# Substitutions in a minibinder against a Lactobacillaceae C40 family peptidase

The target is a C40 family peptidase from Lactobacillaceae.

Target sequence: MSEISVKRNPVSLNGKSKDQVVSELISVAKEQLGKPYVWNGKGPDNFDCSGLMQYVFKQVTGQNIGGWTVPQESIGSHVAISDLQPGDLVFWGDPGATYHVGLYIGDNQYLNALRPGTNVKIDSISSSFAPSFGVRVF

Starting binder sequence: QLSEKDFKKIIEALGKMDAEHIYFLHNYVMGGNFSKKLRKKILRELLKKRKKSKKVRKVIKKMLKQ

Predicted complex (target, then binder):
């Protein structure tokens, strides 16, 4: 029954439609393609996985969703990987002990800053590196 | 603010990481709002559990120096 304690951190649409915000999140995230992964990178020049999500959400919504995967788990509702929709966050690891996050952009693809030696890129969900769950932000 | 029970769950979950994915440990440990003391405690516990892989141990030791 014990879970790692993570407080809910909801994100406001700021008067925009859900579809508009999701489109903007994906657009801003794609602007980061090719920038290098750097441990503790929070933008604008380089990113780690959660730093990329933090930067993109800050740019689009003005809100700070946290610079770590664990608080980012709590900005929306848990969804199964089979139910992912564009704009969902995708997580690897157990809730409370997640170690990677990306932005689902549809078509079985997510945008992420994966690890040192790579750049922000789009990857496909695969069984060799299977995510654990998604978070429906809106 | 990590309870002892949550600490044990974290160590168990992170201790399962494949050597090929060990760089993701950085995202968890360095991204958290942990004190330096707690961060080192987590890393030292993981080092105790990962005696079999030189690659994993090298990454953890590098993180301990940060």
């Amino acid at each position: 029954m014990s879970e790692i304690s993570v407080k809910r951190n909801p994100v406001s649409l700021n008067g925009k439609s859900k579809d508009q915000v999701v489109s903007e999140l994906i657009s801003v995230a794609k602007e980061q393609l090719g920038k290098p992964y750097v441990w503790n990178g929070k933008g604008p020049d380089n990113f780690d996985c959660s730093g990329l999500m933090q930067y993109v959400f800050k740019q689009v919504t003005g809100q700070n969703i946290g610079g770590w995967t664990v608080p980012q788990e709590s900005i929306g509702s848990h969804v199964a990987i089979s139910d992912l929709q564009p704009g969902d966050l995708v997580f690897w690891g157990d809730p409370g002990a997640t170690y990677h996050v990306g932005l689902y952009i549809g078509d079985n693809q997510y945008l992420n800053a994966l690890r040192p030696g790579t750049n922000v890129k789009i990857d496909s969900i695969s069984s060799s590196f299977a995510p654990s769950f998604g978070v429906r932000v809106f | 603010q990590l309870s002892e029970k949550d600490f044990k769950k974290i160590i168990e979950a992170l201790g399962k990481m494949d050597a090929e994915h060990i760089y993701f440990l950085h995202n968890y440990v360095m991204g958290g709002n942990f004190s330096k003391k707690l961060r080192k405690k987590i890393l030292r516990e993981l080092l105790k559990k990962r005696k079999k892989s030189k690659k994993v141990r090298k990454v953890i030791k590098k993180m301990l120096k940060q």

All structures, and all gains or losses in binding, were computed rather than measured.

## Design 1: Y23W

The binder substitution Y23W was predicted to bind worse than the starting design, which served as the first reference. Y23, in the binder's second helix, had rested against target W39 and P116. Tryptophan offered a larger aromatic surface, but the variant could not be placed reliably on the target, so its contacts were unknown. It was not kept.

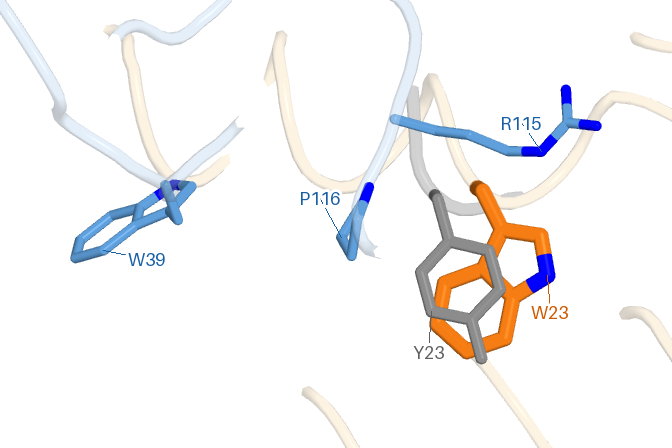
Y23W beside target W39, R115 and P116, with the old side chain in gray, the new one in orange and target residues in blue. Dashes in these pictures mark polar contacts in a single prediction; a bond that most other predictions lack is treated as absent in the text.

## Design 2: H26M/Y28M

H26M/Y28M scored below the reference and was dropped. In helix 2, binder H26 had touched target W39. Binder Y28 had lain against target W68, V70 and A97, with a hydrogen bond from its own backbone to W68 and another to the backbone of G96. Methionine lacks both a ring and a hydroxyl, which may have mattered, but no dependable complex emerged and neither substitution was tested alone.

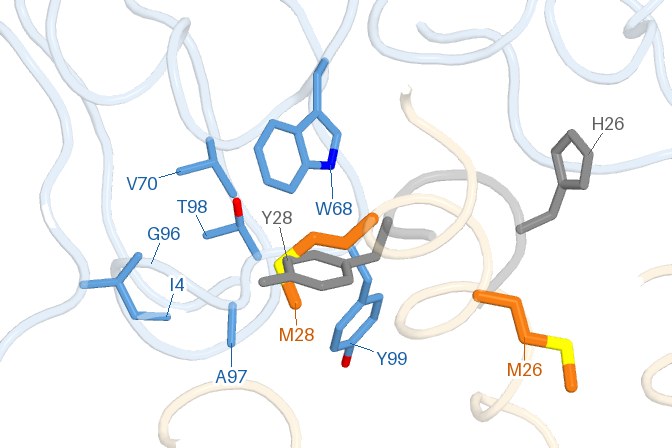
H26M/Y28M laid onto the earlier design's pose, near target W68, V70, G96 and A97.

## Design 3: L2F/F34V

L2F/F34V was predicted to impair binding. Both positions were in binder loops, where L2 had no lasting contact and F34 leaned on target W68. Valine may have been too short to replace that ring, although the binding mode was uncertain and L2F could also have contributed. The reference was retained.

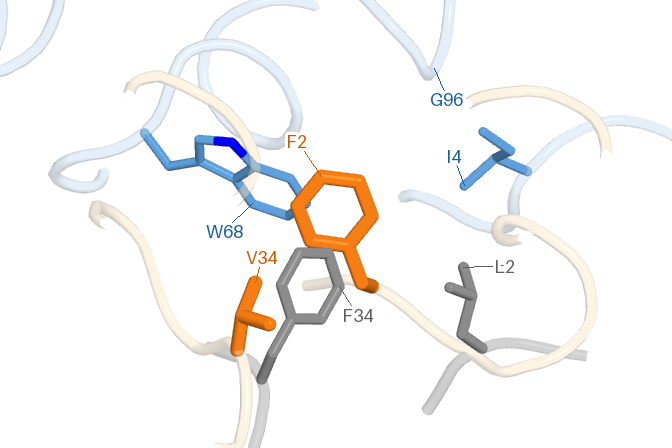
L2F/F34V laid onto the earlier design's pose, near target I4, W68 and G96.

## Design 4: D6W/N33V

D6W/N33V was a poorer predicted binder and was set aside. Neither D6, in the binder's first helix, nor N33, in a loop, had engaged the target consistently. Making both hydrophobic left the model without a reliable arrangement, a result the original contacts did not explain.

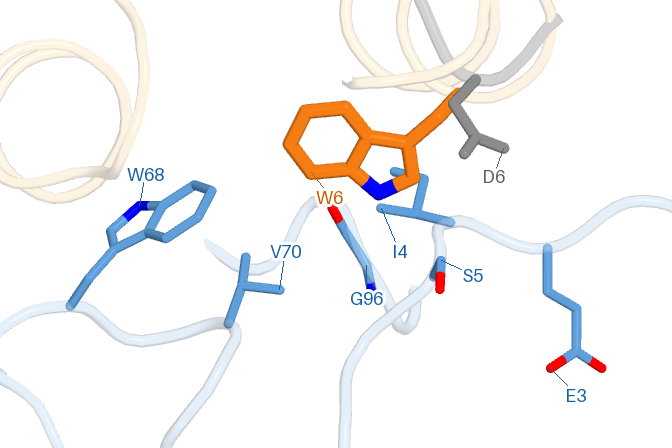
D6W in the variant laid onto the earlier design's pose, near target I4, W68 and V70.

## Design 5: F24E/F34Q

F24E/F34Q was predicted to be harmful. Binder F24, in helix 2, had nestled among target Y99, H100, L114 and F129, while binder F34 met target W68. Placing a carboxylate in the largely nonpolar site around position 24 was plausibly costly. However, two rings were lost together and no trustworthy pose remained to separate their effects. The reference stood.

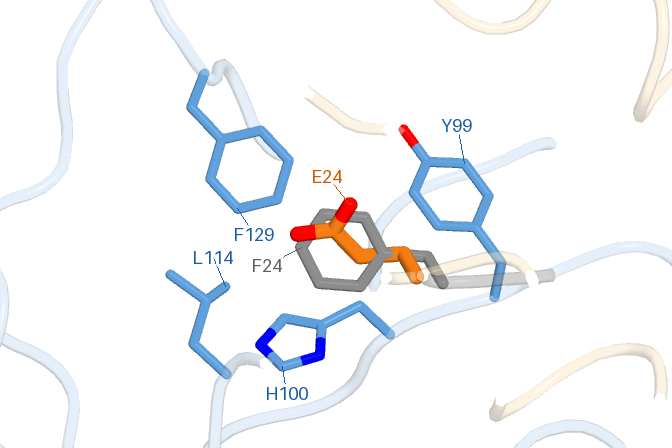
F24E among target Y99, H100, L114 and F129.

## Design 6: M17L/N27Y

M17L/N27Y was predicted to bind far better and became the new reference. At binder loop position 17, leucine preserved methionine's contact with target Y99. In helix 2, N27 had touched target C49 and hydrogen-bonded to Y37 and the backbone of Y99. Y27 instead lay against target C49, W68, T69 and Y99, and hydrogen-bonded to S50 and the backbone of T69.

Neighboring contacts shifted too. Binder Y23 left target W39 and gained packing and a hydrogen bond with Y37, while binder M30 reached W39. Binder Y28 lost its backbone bond to target W68 and its contact with V70. Tyrosine's combination of a broad ring and a polar tip seemed to suit the site, although this pair did not isolate its contribution.

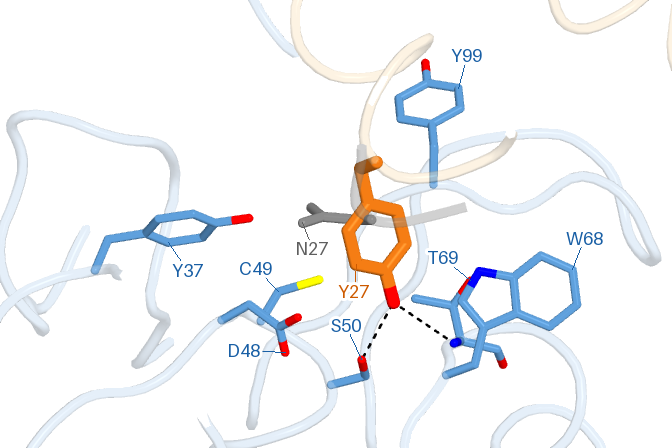
N27Y among target C49, S50, W68, T69 and Y99.

## Design 7: L17I/Y23W

L17I/Y23W was predicted to improve binding, and both substitutions were carried forward. Binder I17 stayed against target Y99. Binder W23 retained tyrosine's contacts with target Y37, R115 and P116 and also reached W39, although the hydrogen bond to Y37 was not evident in this model.

The larger ring may have spanned this surface more fully. Y23W had been unfavorable in the starting design, so its value apparently depended on the residues at binder positions 17 and 27, or else L17I supplied the gain.

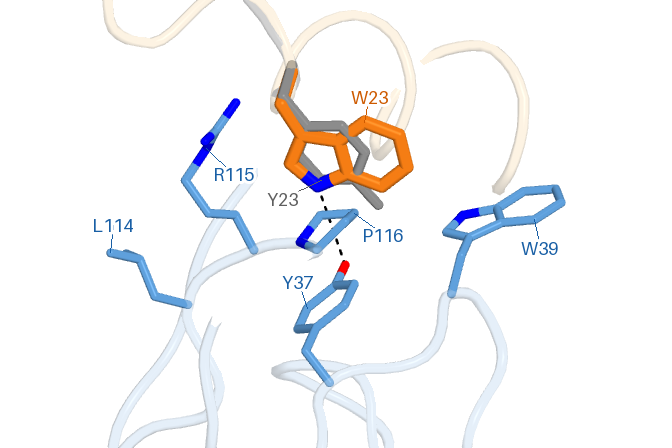
Y23W beside target Y37, W39, R115 and P116.

## Design 8: F24M

F24M was predicted to be helpful and became the reference. Binder M24 kept the contacts with target Y99, H100 and L114 but no longer reached F129, and a salt bridge between binder K16 and target D94 disappeared. These losses did not explain the gain. One possibility was that a flexible hydrophobic chain fitted the site with less strain than a rigid ring.

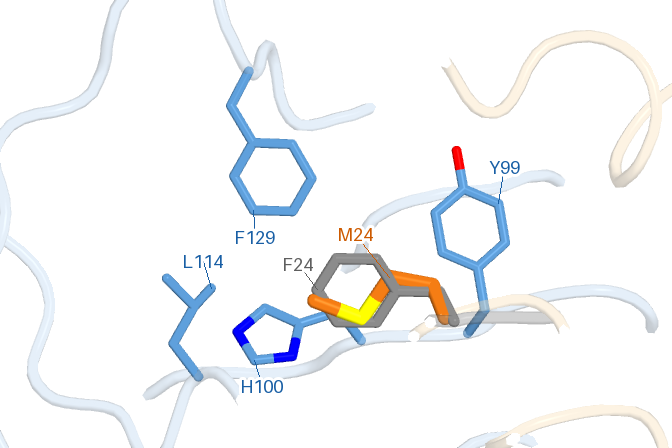
F24M among target Y99, H100, L114 and F129.

## Design 9: Q1L/L14I

Q1L/L14I scored far below the reference and was discarded. The binder's first residue made no persistent contact in either form. In helix 1, L14 had grazed target Y99, whereas I14 grazed A97. Isoleucine branches close to the backbone and might have disturbed the helix, but such slight contact changes did not account for so large an effect.

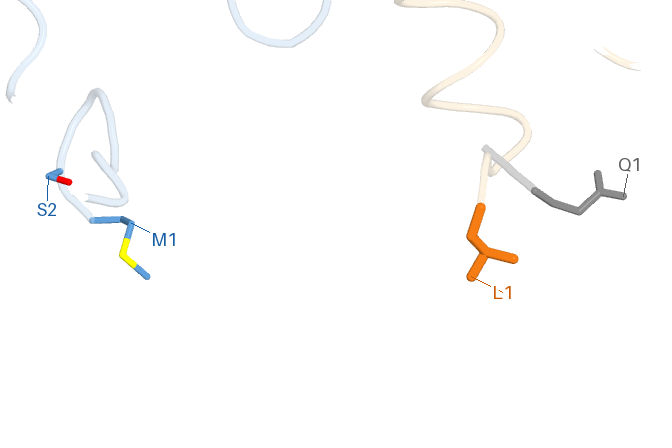
Q1L near target M1 and S2.

## Design 10: D6E/I10Q

D6E/I10Q was predicted to bind much worse, leaving the reference unchanged. In binder helix 1, D6 had only brushed target I4, and I10 had brushed target A97. The variant had no dependable placement. A polar residue at position 10 might have weakened the binder's own hydrophobic packing, but the interface offered little explanation.

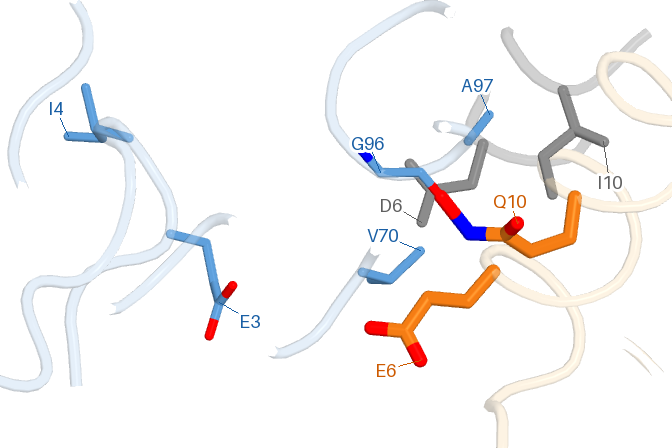
D6E/I10Q near target I4, V70 and A97.

## Design 11: Y27D

Y27D was predicted to be very harmful and was not adopted. Binder D27 still touched target C49 and hydrogen-bonded to S50, and its backbone bonded to W68. It lost tyrosine's packing with target W68, T69 and Y99 and the bond to the T69 backbone, and it placed a negative charge near target D48.

Binder Y28 regained its backbone bond to target W68 and its contact with V70, while binder W23 lost a hydrogen bond that it made to target Y37 in the reference. Poorer filling of the site and charge repulsion probably both contributed.

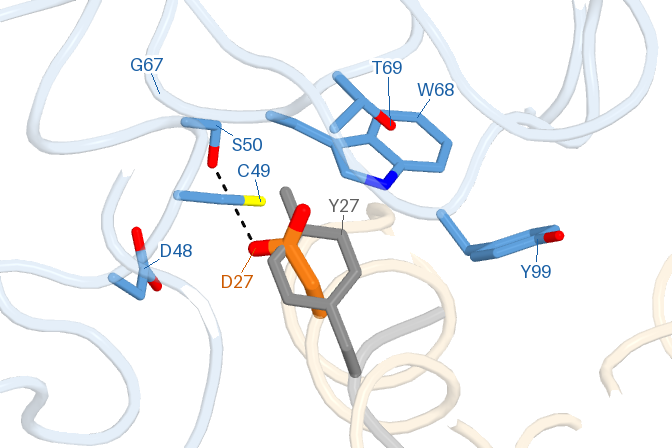
Y27D among target D48, C49, S50, W68 and T69.

## Design 12: D6A/K9F

D6A/K9F was a much poorer predicted binder and was dropped. Both positions lay in binder helix 1, with D6 at the edge of target I4 and K9 at the edge of A97. With both charges removed, the binding mode became uncertain. Those marginal contacts gave no clear reason why.

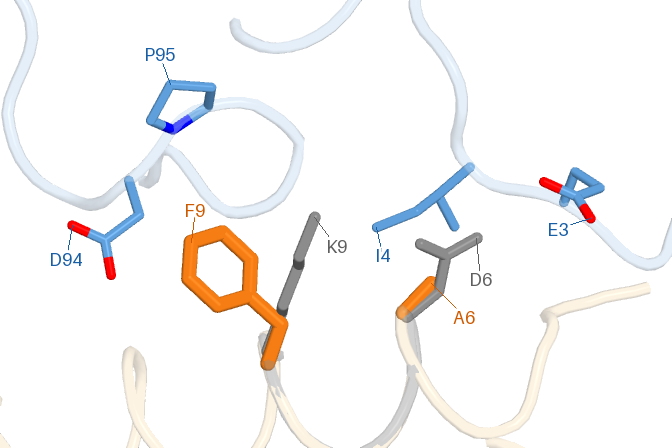
D6A/K9F laid onto the earlier design's pose, near target I4, D94 and P95.

## Design 13: Y27W

Y27W was predicted to impair binding severely, so tyrosine stayed. No reliable complex was obtained. Tryptophan was presumably too bulky for the space bounded by target C49, W68, T69 and Y99, and it had no hydroxyl to offer S50 or the T69 backbone. An aromatic ring alone was evidently insufficient.

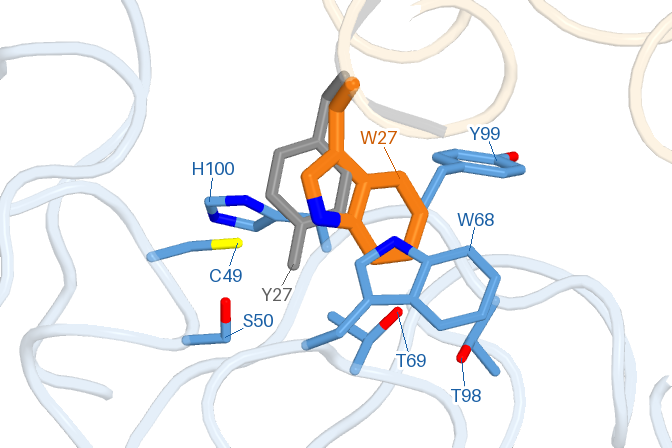
Y27W laid onto the earlier design's pose, among target C49, S50, W68, T69 and Y99.

## Design 14: I10V

I10V was predicted to be harmless, scoring about level with the reference, which was retained. Valine made the same glancing contact with target A97 as isoleucine had. This helix 1 position apparently tolerated a slightly smaller side chain that remained branched and hydrophobic.

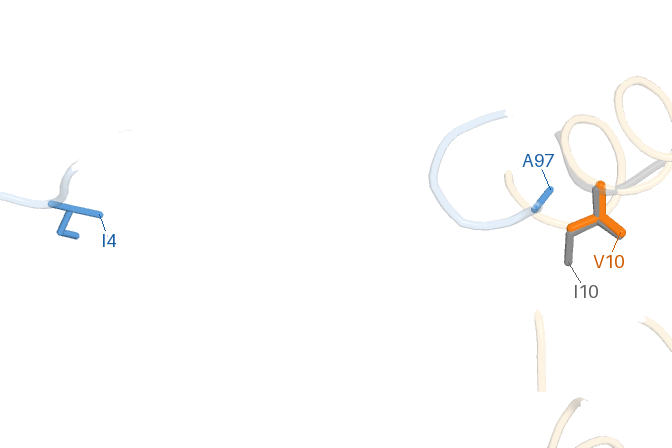
I10V near target I4 and A97.

## Design 15: F34L

F34L was predicted to bind far worse and was not kept. In the reference, binder F34 made only light contact with target W68, and leucine lost even that. The penalty exceeded what this contact suggested, so the ring may also have supported the binder's loop or fold.

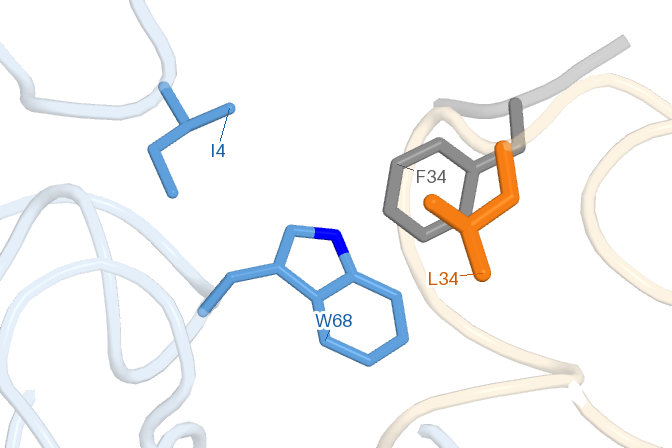
F34L near target I4 and W68.

## Design 16: W23Y/N33M

W23Y/N33M scored well below the reference and was rejected. Binder W23 had covered target Y37, W39, R115 and P116 and hydrogen-bonded to Y37, whereas binder N33 had no stable contact. The variant could not be positioned with confidence. The smaller ring may have covered less surface, but Y23 had been accommodated in design 6, and N33M could have shared responsibility.

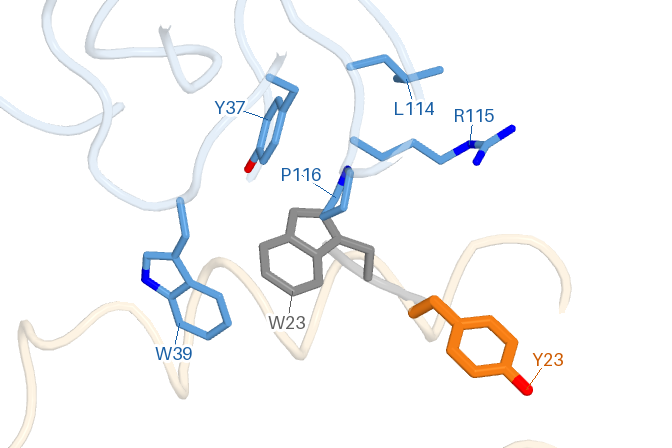
W23Y beside target Y37, W39, R115 and P116.

## Design 17: L2I/Y27N

L2I/Y27N was predicted to be harmful, and the reference stood. Binder position 2 remained without a regular contact. N27 touched target Y99, hydrogen-bonded to its backbone and used its own backbone to bond to target W68, but lost tyrosine's contacts with C49, S50 and T69.

Binder W23 also lost its contact with target W39 and its bond to Y37. The return of binder K16's salt bridge to target D94 and binder Y28's contact with V70 did not compensate. Asparagine probably filled the site too sparsely, although L2I was not assessed separately.

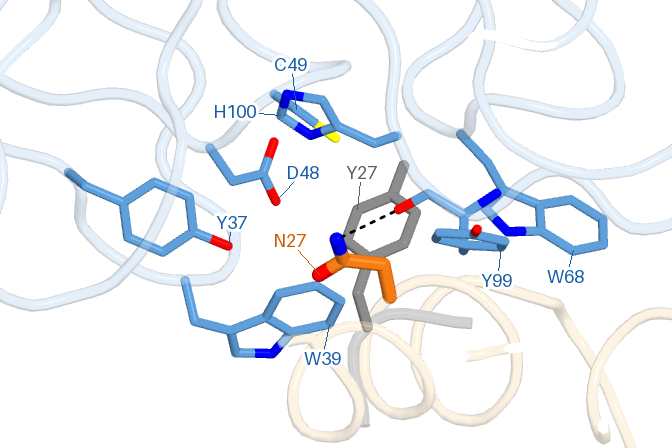
Y27N among target Y37, C49, W68 and Y99.

## Design 18: Y27K/N33D

Y27K/N33D was a far poorer predicted binder and was discarded. Lysine might in principle have paired with target D48, but no credible pose was found. Its flexible, charged chain was probably a poor replacement for the ring and hydroxyl of binder Y27. The effect of N33D, at a loop position without firm target contacts, could not be separated.

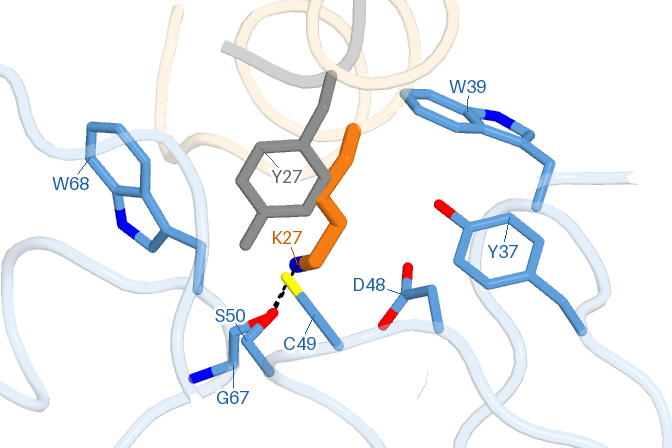
Y27K near target D48, C49, S50 and W68.

## Design 19: I17N/Y28Q

I17N/Y28Q was predicted to bind much worse and was not carried forward. Binder I17 had rested on target Y99, while binder Y28 had lain against target W68 and A97 and hydrogen-bonded to the G96 backbone. Amides plausibly suited these nonpolar contacts poorly, but the complex was too uncertain to show which loss mattered more.

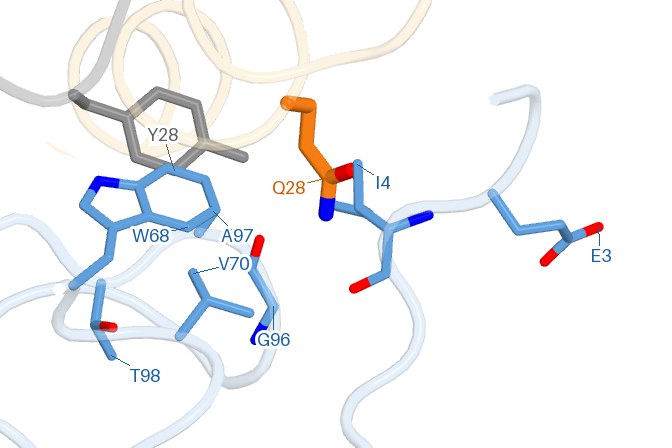
Y28Q in the variant laid onto the earlier design's pose, near target W68, G96 and A97.

## The final design: M17I/Y23W/F24M/N27Y

Design 8 was the best overall. It was predicted to bind far better than the starting design, and its interface was modelled with confidence.

Final binder sequence: QLSEKDFKKIIEALGKIDAEHIWMLHYYVMGGNFSKKLRKKILRELLKKRKKSKKVRKVIKKMLKQ

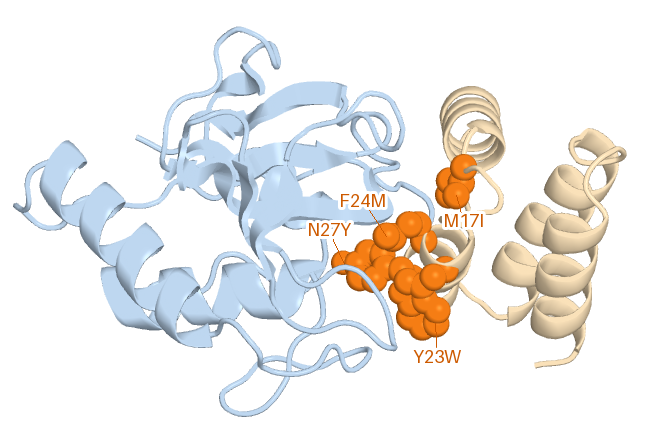
The whole final complex, with the target in pale blue, the binder in pale orange and side chains that differ from the start as orange spheres.

## What the predictions favor for this target

Binder helix 2 carried most of the interface. The predictions most clearly favored tyrosine at position 27, with its ring against target C49, W68, T69 and Y99 and hydrogen bonds to S50 and the T69 backbone. At position 24 they favored a flexible hydrophobic methionine against target Y99, H100 and L114. Tryptophan at position 23 spanned target Y37, W39, R115 and P116, but appeared useful only alongside other substitutions.

Around these, the best model placed hydrophobic binder I17 on target Y99 and aromatic binder Y28 against target W68 and A97. Binder H26 and M30 met target W39, H21 met F129, and A13 met D94. Their individual contributions were not isolated.

The predictions argued against smaller, bulkier or charged replacements for binder Y27, including an acid near target D48, and against losing the F34 ring. Paired substitutions also cautioned against polar residues at binder positions 10, 17 and 24, or amide and methionine replacements for Y28. Even positions with little target contact could not be assumed free to change.